Nanobody designs against a YCII-related domain protein

The target's only tryptophan sits in a loop between a helical stretch and a strand, and those features frame the binding site. The target is a YCII-related domain-containing protein from Spirosomataceae, possibly just one domain of it, and the binder is a nanobody. Nothing was measured; every structure and outcome here was computed.

Target sequence: MTQYAIIANDATDENALERRTAARTEHLENIKKLKASDNFIKAAAMLNDNGDMCGSIMLMQFEDRAAFDQYLASEAYVTQNVWGEIKVQEVKVAPI

Starting nanobody: EVQLLESGGGLVQPGGSLRLSCAASGRIFSTFTVAWFRQAPGKERELVSEIDKDGIINYADSVKGRFTISRDNSKNTLYLQMNSLKPEDTAVYYCNAELKLVNSSIDYWGQGTLVTVSS

Backbone model:
Amino acid sequence: MTQYAIIANDATDENALERRTAARTEHLENIKKLKASDNFIKAAAMLNDNGDMCGSIMLMQFEDRAAFDQYLASEAYVTQNVWGEIKVQEVKVAPI
Amino acid sequence: EVQLLESGGGLVQPGGSLRLSCAASGRIFSTFTVAWFRQAPGKERELVSEIDKDGIINYADSVKGRFTISRDNSKNTLYLQMNSLKPEDTAVYYCNAELKLVNSSIDYWGQGTLVTVSS
Repeated sequence: MTQYAIIANDATDENALERRTAARTEHLENIKKLKASDNFIKAAAMLNDNGDMCGSIMLMQFEDRAAFDQYLASEAYVTQNVWGEIKVQEVKVAPI
Repeated sequence: EVQLLESGGGLVQPGGSLRLSCAASGRIFSTFTVAWFRQAPGKERELVSEIDKDGIINYADSVKGRFTISRDNSKNTLYLQMNSLKPEDTAVYYCNAELKLVNSSIDYWGQGTLVTVSS
């Protein structure tokens, strides 16, 4: 499998945190499915100075980039406009 | 999986109207830039109109004032209302959805619907 990092900043409008909160249940349910299919490695929410969630860092793995792109198009934080800027980087996760 | 399916093409006389539809699987219209492109025989594919995620709309100069792009997020459907059609509008019309990333993008295309404007 090929491993990918997502580094995404949430949208910057005043309602972005509310959208993240509303989408979080669907996001976590989809991660459980991805973990069961061995596509999920690890994730973290980015925090701002006030301790509020303002982005995501995700480590994922898929057969190829096309399979990753299909996942990303269906990601709850994409489809519900939680994430603004999205960076995708191919990675190797250290085996420790 | 994102799939796009166009419909509403056909034969129409000059000055006539058609409404194209693009049905999408999934909830892509709130995040993707959605667009209509067309390709006439012997020509390159060209942008007709687009709506970005913020609702900003652009039109090609050749269709301004005659065509109207719209979307219905509850139906996951993109529309193109084409009025005052000309023979020059004859083309295969394609639906497109683009997710912009930092330094890249993900693009999805429909299979197209033929529009023929002829007497």

Numbering runs sequentially along each chain, not by an antibody scheme. Mutated residues always belong to the binder, and the partners they touch to the target. Initially, the binder's CDR1 loop lay near target Glu26 and Ala73 to Asn81, while CDR3 spanned the helix at Asp69 and the strand at Ile86. Each design was built from, and compared with, the best design so far.

1. The first design changed Ser30 to Asn, Leu101 to Val, Val102 to Tyr and Ile106 to His. Ser30's backbone had hydrogen-bonded to Asn81, Leu101 had touched Leu72 and Ile86, and Ile106 had touched Asp69 and Leu72. Val102 had lain along Glu85 to Lys87, pairing backbones with Ile86. The combination was predicted to be very damaging. No reliable pose emerged, and no single mutation could be blamed.

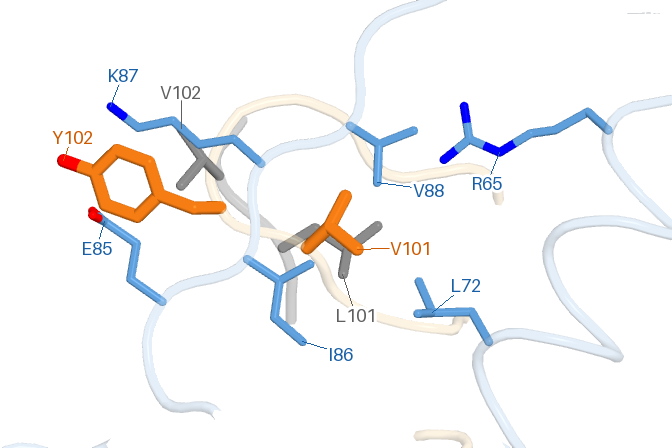
Binder Val102 to Tyr and Leu101 to Val near target Leu72 and Glu85 to Val88, with old side chains gray, new ones orange and target residues blue. Only one of the repeated predictions is pictured each time, with dashes for its possible hydrogen bonds; only those that persist from model to model count as bonds in the text.

2. Val102 to Leu, against the target strand, was paired with Ile106 to Tyr, over Asp69 and Leu72. This design came out far behind in the prediction and could not be placed confidently. Both positions lost beta-branched side chains, which favor extended backbones, so the shape of CDR3 may have suffered.

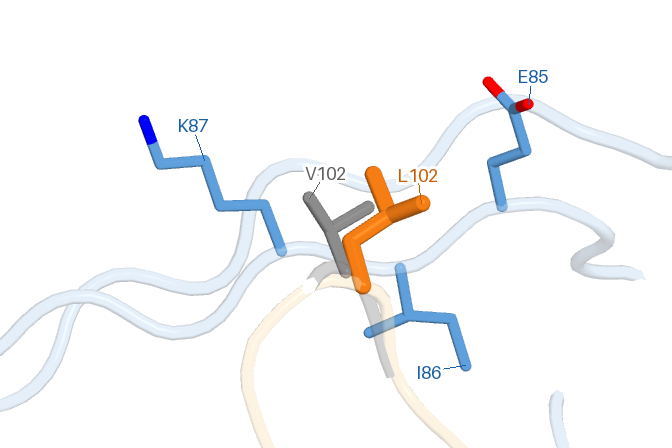
Binder Val102 to Leu beside target Glu85, Ile86 and Lys87.

3. Thr31 to Tyr and Leu99 to Pro replaced residues that both rested on Val78, with Leu99 also reaching Leu72. The pair was expected to hurt badly. The pose was uncertain; tyrosine may have been too bulky, or proline may have distorted CDR3.

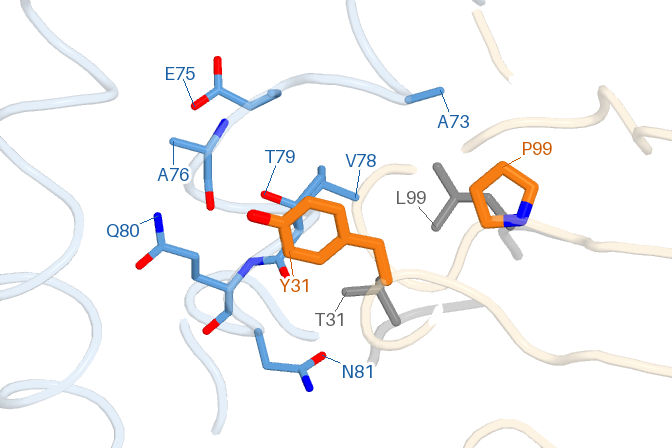
Binder Thr31 to Tyr and Leu99 to Pro, laid onto the earlier pose near target Ala73, Val78 and Thr79.

4. Val102 to Gln was tried alone, where valine had touched Glu85, Ile86 and Lys87. The result was expected to be a weaker binder. Glutamine kept the backbone bond to Ile86 but packed only against Lys87, suggesting that a compact nonpolar side chain covered this strand better than a flexible polar one.

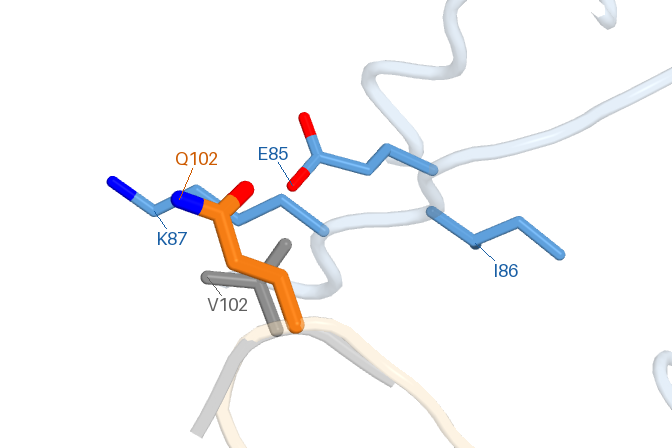
Binder Val102 to Gln beside target Glu85, Ile86 and Lys87.

5. Ser30 to Phe put a ring on the residue whose backbone bonded to Asn81. It was predicted to be tolerated, with essentially no change. Phenylalanine lacked that bond and only grazed Thr79 and Asn81, so neither the bond nor the bulk seemed to matter much.

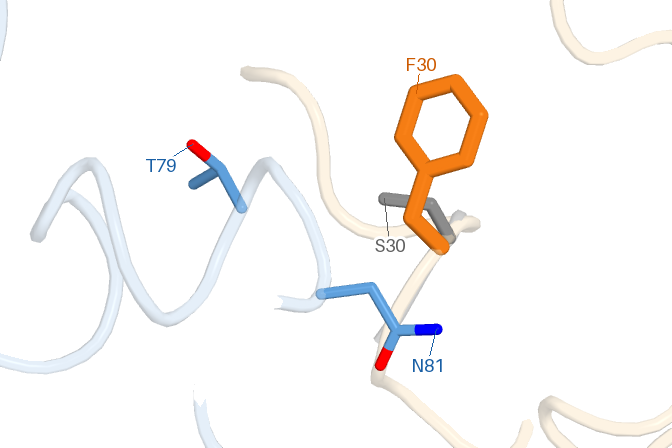
Binder Ser30 to Phe near target Thr79 and Asn81.

6. This design combined Leu99 to Ile, Val102 to Ile, Ile106 to Val and Tyr108 to His. The old residues had covered Leu72, Val78 and the strand, with Tyr108 touching Ala73 and bonding to Asp69's backbone. It was inferior by the score. Ile102 kept valine's contacts, but Ile99 traded Val78 for Ala73, His108 lacked the bond, and Val106 and the binder's Leu101 left Leu72. Thinner coverage of the helices may have been the cost.

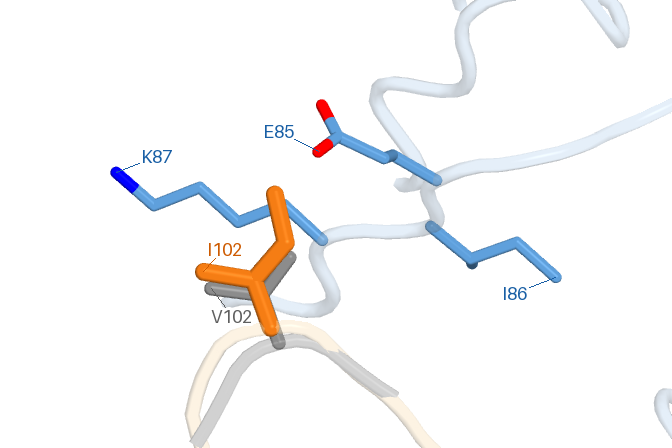
Binder Val102 to Ile beside target Glu85, Ile86 and Lys87.

7. Arg27 to Asp and Ser30 to Asp added negative charge to CDR1. Arg27 had formed a salt bridge with Glu26 and leaned on Thr79, and Ser30 had bonded to Asn81. The prediction came out about level. Asp30 kept the backbone bond, while Asp27 made no lasting contact, implying that the salt bridge was dispensable here.

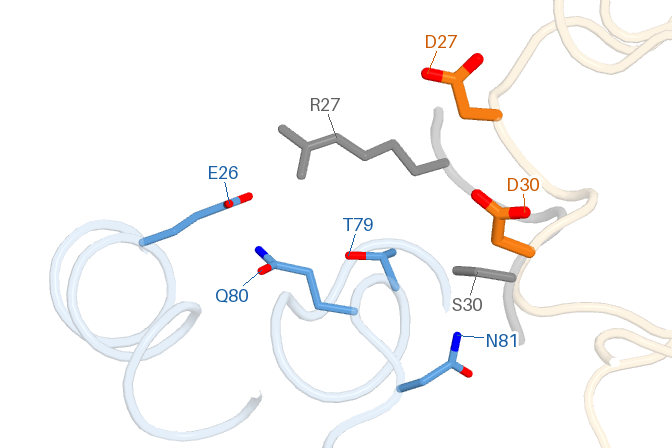
Binder Arg27 to Asp and Ser30 to Asp near target Glu26, Thr79 and Asn81.

8. Lys53 to Val changed a CDR2 residue that brushed Asn81, and Leu101 to Ile changed one that bridged Leu72 and Ile86. A much weaker binder was expected. With no dependable pose, contacts could not explain why.

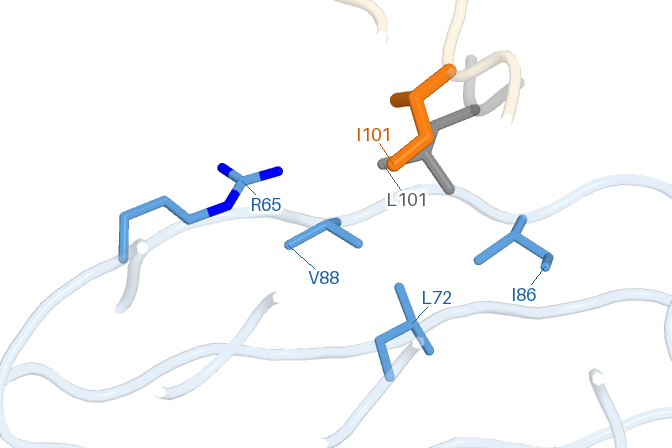
Binder Leu101 to Ile, laid onto the earlier pose near target Arg65, Leu72, Ile86 and Val88.

9. Ser104, which only skimmed Arg65, went to Ile, and Ile106, on Asp69 and Leu72, went to Val. These mutations were predicted to be severely damaging, and no convincing complex formed. A greasy residue near Arg65 or a shorter reach toward the helix could have been responsible.

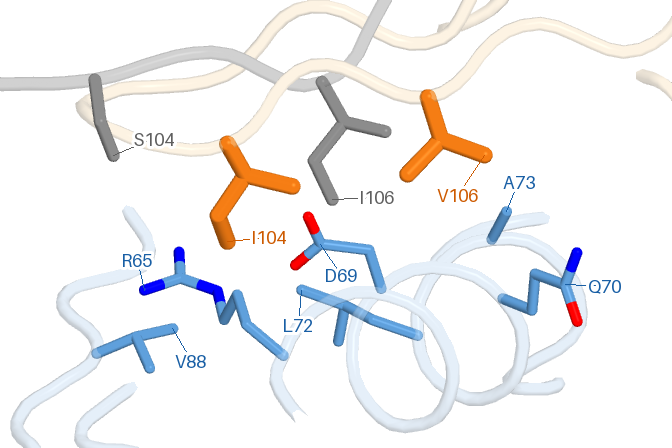
Binder Ile106 to Val and Ser104 to Ile near target Arg65, Asp69 and Leu72.

10. Arg27 to Leu replaced the partner of Glu26 and Thr79, and Thr31 to Ser trimmed a residue resting on Val78. The pair was expected to help and became the best design so far. Ser31 packed against Thr79 and hydrogen-bonded to its backbone, while Leu27 merely grazed Ala73. The binder's Val2, Ile28 and Leu101 gained Gln70, Thr79 and Val88 respectively, although the Asn81 bond and some Leu72 packing disappeared. The smaller serine may have let CDR1 settle differently.

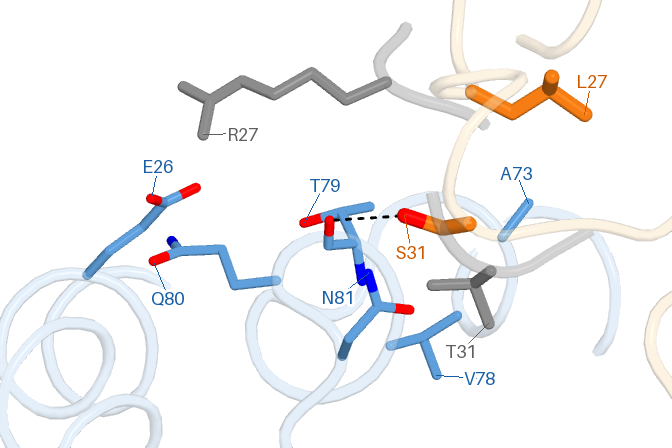
Binder Thr31 to Ser and Arg27 to Leu near target Glu26, Val78 and Thr79.

11. Ile28 to Leu came with Tyr108 to Asn. Ile28 had touched Thr79, and Tyr108 had covered Asp69 and Ala73 while bonding to Asp69's backbone. The design fell behind in the prediction. Leu28 still reached Thr79, but Asn108 scarcely met Ala73, and the binder's Val102 stopped packing against Ile86. Losing the ring was the likelier cause, though it was not isolated.

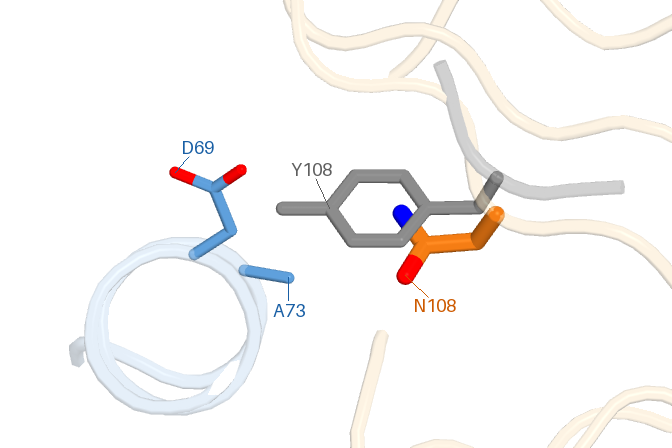
Binder Tyr108 to Asn near target Asp69 and Ala73.

12. Phe32 to Leu, alone, shrank a side chain lying against Ala73 and Val78. It was predicted to be advantageous and was carried forward. Leu32 held no steady contact, and the binder's Ser31 lost its bond to Thr79, so the contacts did not account for the gain.

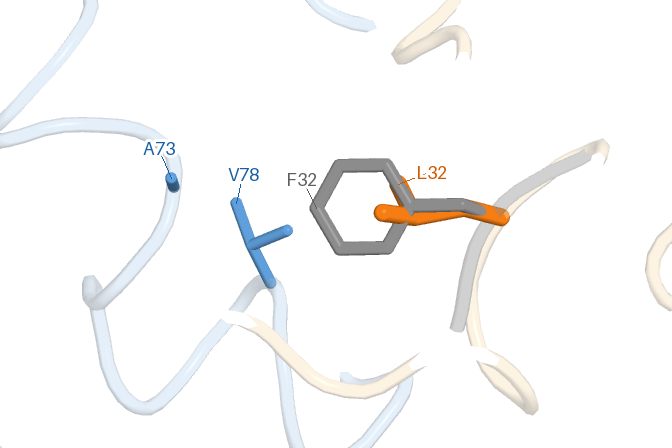
Binder Phe32 to Leu near target Ala73 and Val78.

13. Next came Leu27 to Arg, Phe29 to Val, Ser30 to Gly and Lys53 to Arg. Leu27 had grazed Ala73, Ser30 and Lys53 had grazed Asn81, and Phe29 had no steady partner. Superior by the score, this became the best design so far. Arg27 regained Glu26 and Thr79, Gly30's backbone bonded to Asn81, and Val29 stayed clear. Arg53 packed against Asn81 and bonded to the backbone of Trp83. Its long, hydrogen-donating side chain plausibly suited that loop, but the credit could not be divided.

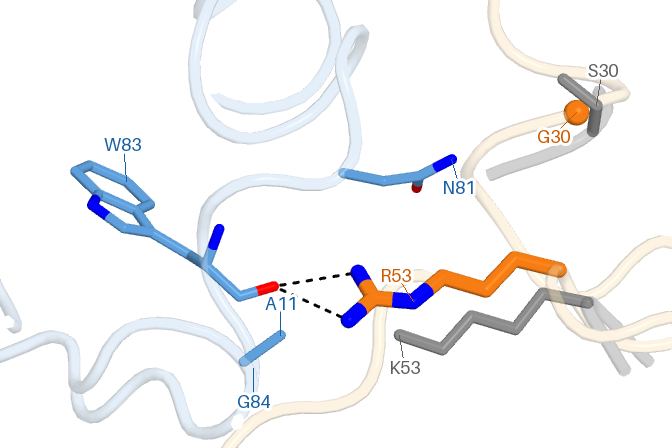
Binder Lys53 to Arg and Ser30 to Gly near target Asn81, Trp83 and Gly84.

14. Arg27 to Lys, Ser31 to Phe, Ile106 to Val and Tyr108 to Phe were made together. Arg27 had engaged Glu26, Ser31 had touched Thr79, and both Ile106 and Tyr108 had met Asp69. The set was expected to hurt greatly. Lys27 lost the salt bridge, and Phe108, lacking a hydroxyl, lost the bond to Asp69's backbone; Val106 still touched Asp69. Phe31 lay on Val78 and Thr79, and its bulk may have shifted the binder, since Gly30's bond and Arg53's packing with Asn81 vanished.

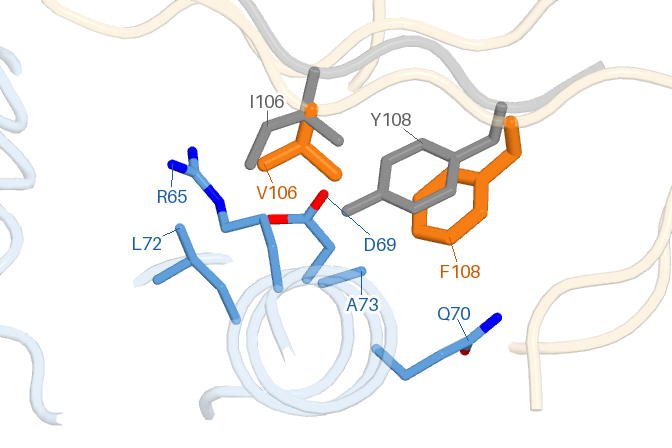
Binder Tyr108 to Phe and Ile106 to Val near target Asp69, Gln70 and Ala73.

15. Leu32 to Phe was joined by Val34 to Met. Leu32 had lightly touched Val78, and Val34 had no stable contact. The design came out ahead in the prediction and was kept. Phe32 settled on Ala73, the binder's Leu99 regained Val78, and its Leu101 and Ile106 returned to Leu72, while Val2 left Gln70. Met34 stayed off the target but may have supported the loops from within. Given design 12, phenylalanine's value seemed to depend on its neighbors.

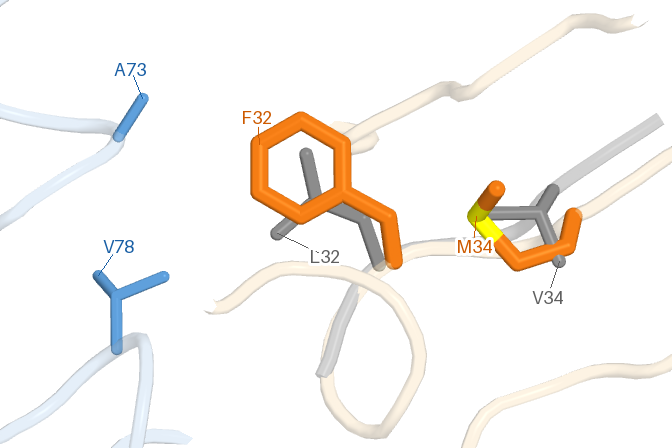
Binder Leu32 to Phe and Val34 to Met near target Ala73 and Val78.

16. Arg27 to Pro and Leu99 to Ile altered the partner of Glu26 and the residue spanning Leu72 and Val78. The prediction was for a weaker binder. Pro27 only brushed Thr79, and Ile99 swapped Val78 for Ala73. The binder's Leu101 and Ile106 left Leu72, and Val102 lost its Ile86 packing. Isoleucine's earlier branch point may have unsettled CDR3.

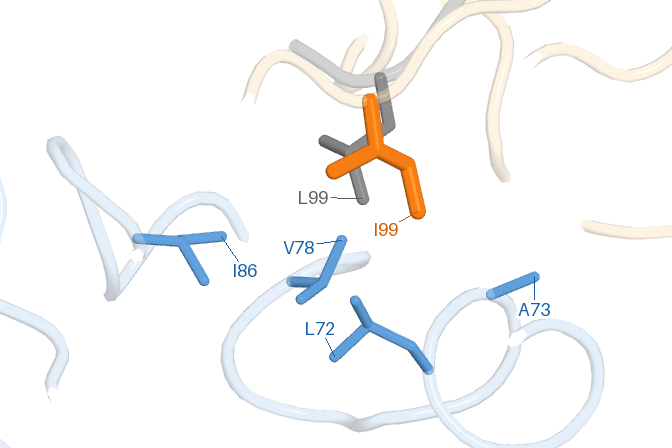
Binder Leu99 to Ile near target Leu72, Ala73, Val78 and Ile86.

17. This design made Arg27 to Tyr, Phe32 to Leu, Arg53 to Ile and Tyr108 to Asp. The arginines had held Glu26 and the Asn81 to Trp83 loop, and both rings had rested on Ala73. It was far inferior by the score and had no trustworthy pose. Perhaps too many anchors went at once, or Asp108 was repelled by Asp69.

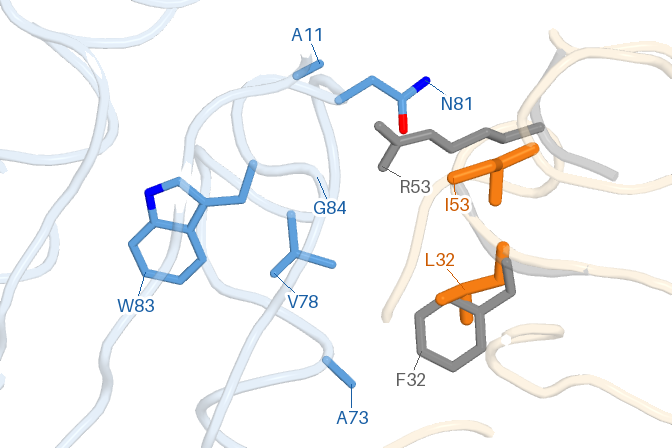
Binder Arg53 to Ile and Phe32 to Leu, laid onto the earlier pose near target Ala73, Val78, Asn81 and Trp83.

18. Arg53 to Ile and Leu99 to Ile replaced the residue bonded to Trp83 and the one covering Leu72 and Val78. Together they were predicted to be highly damaging. Ile53 hardly reached Asn81, and Ile99 kept only Leu72. Design 16 shared Ile99 and fell less, which hinted that Arg53 mattered; isoleucine's side chain cannot donate a hydrogen bond.

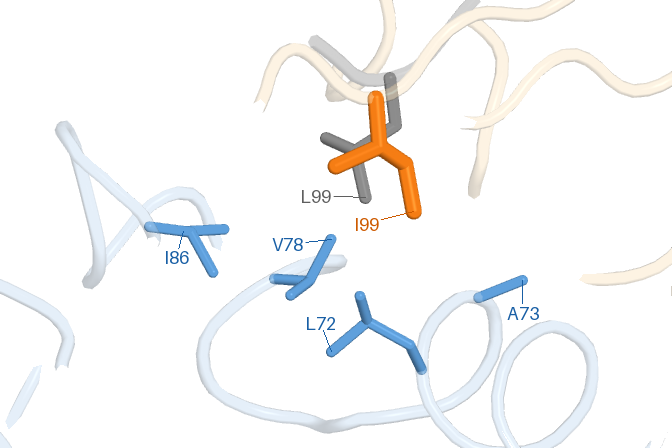
Binder Leu99 to Ile near target Leu72, Ala73, Val78 and Ile86.

19. Leu101 to Ile and Val102 to Tyr changed the neighbors that lay on Leu72 and the Glu85 to Lys87 strand. They were expected to hurt. Ile101 kept leucine's partners and added Lys87 and Val88. Tyr102 retained the backbone bond but packed only against Lys87, as glutamine had, again suggesting that valine fitted the strand better.

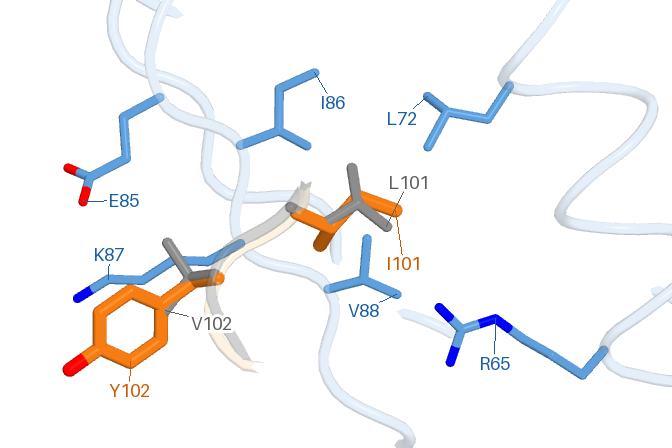
Binder Leu101 to Ile and Val102 to Tyr near target Leu72 and Glu85 to Val88.

Design 15 was the best overall, with a confidently modelled interface, and was expected to be a much stronger binder than the start. Its net mutations were Phe29 to Val, Ser30 to Gly, Thr31 to Ser, Val34 to Met and Lys53 to Arg.

Final nanobody: EVQLLESGGGLVQPGGSLRLSCAASGRIVGSFTMAWFRQAPGKERELVSEIDRDGIINYADSVKGRFTISRDNSKNTLYLQMNSLKPEDTAVYYCNAELKLVNSSIDYWGQGTLVTVSS

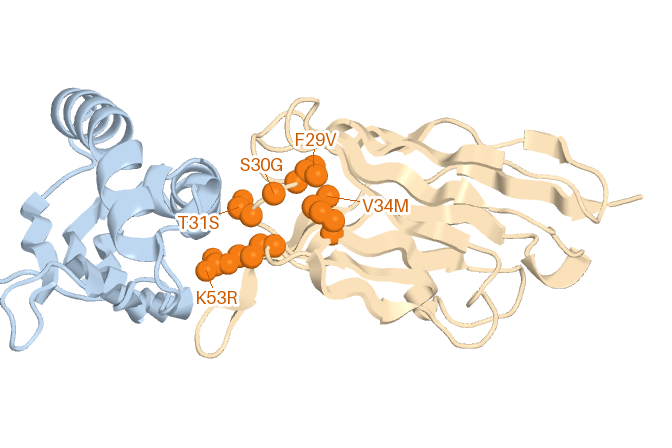
The final complex, with the target pale blue, the binder pale orange and side chains that differ from the start as orange spheres.

The predictions favored an intact CDR3: aliphatic Leu99, Leu101 and Ile106 around target Leu72, compact Val102 pairing its backbone with target Ile86, and Tyr108 over target Ala73. Every design that altered these positions fell behind, even with conservative replacements, although only Val102 was tested alone.

Around that core, the predictions favored a small residue at binder position 31 beside target Thr79, and a long hydrogen-bond donor, Arg53, reaching target Asn81 and Trp83. Binder positions 27 and 30 were more forgiving, and the choice at 32 depended on context. On this largely combined evidence, the changes to avoid were large rings at 31, short nonpolar residues at 53, isoleucine at 99, long or bulky residues at 102, and loss of the tyrosine at 108.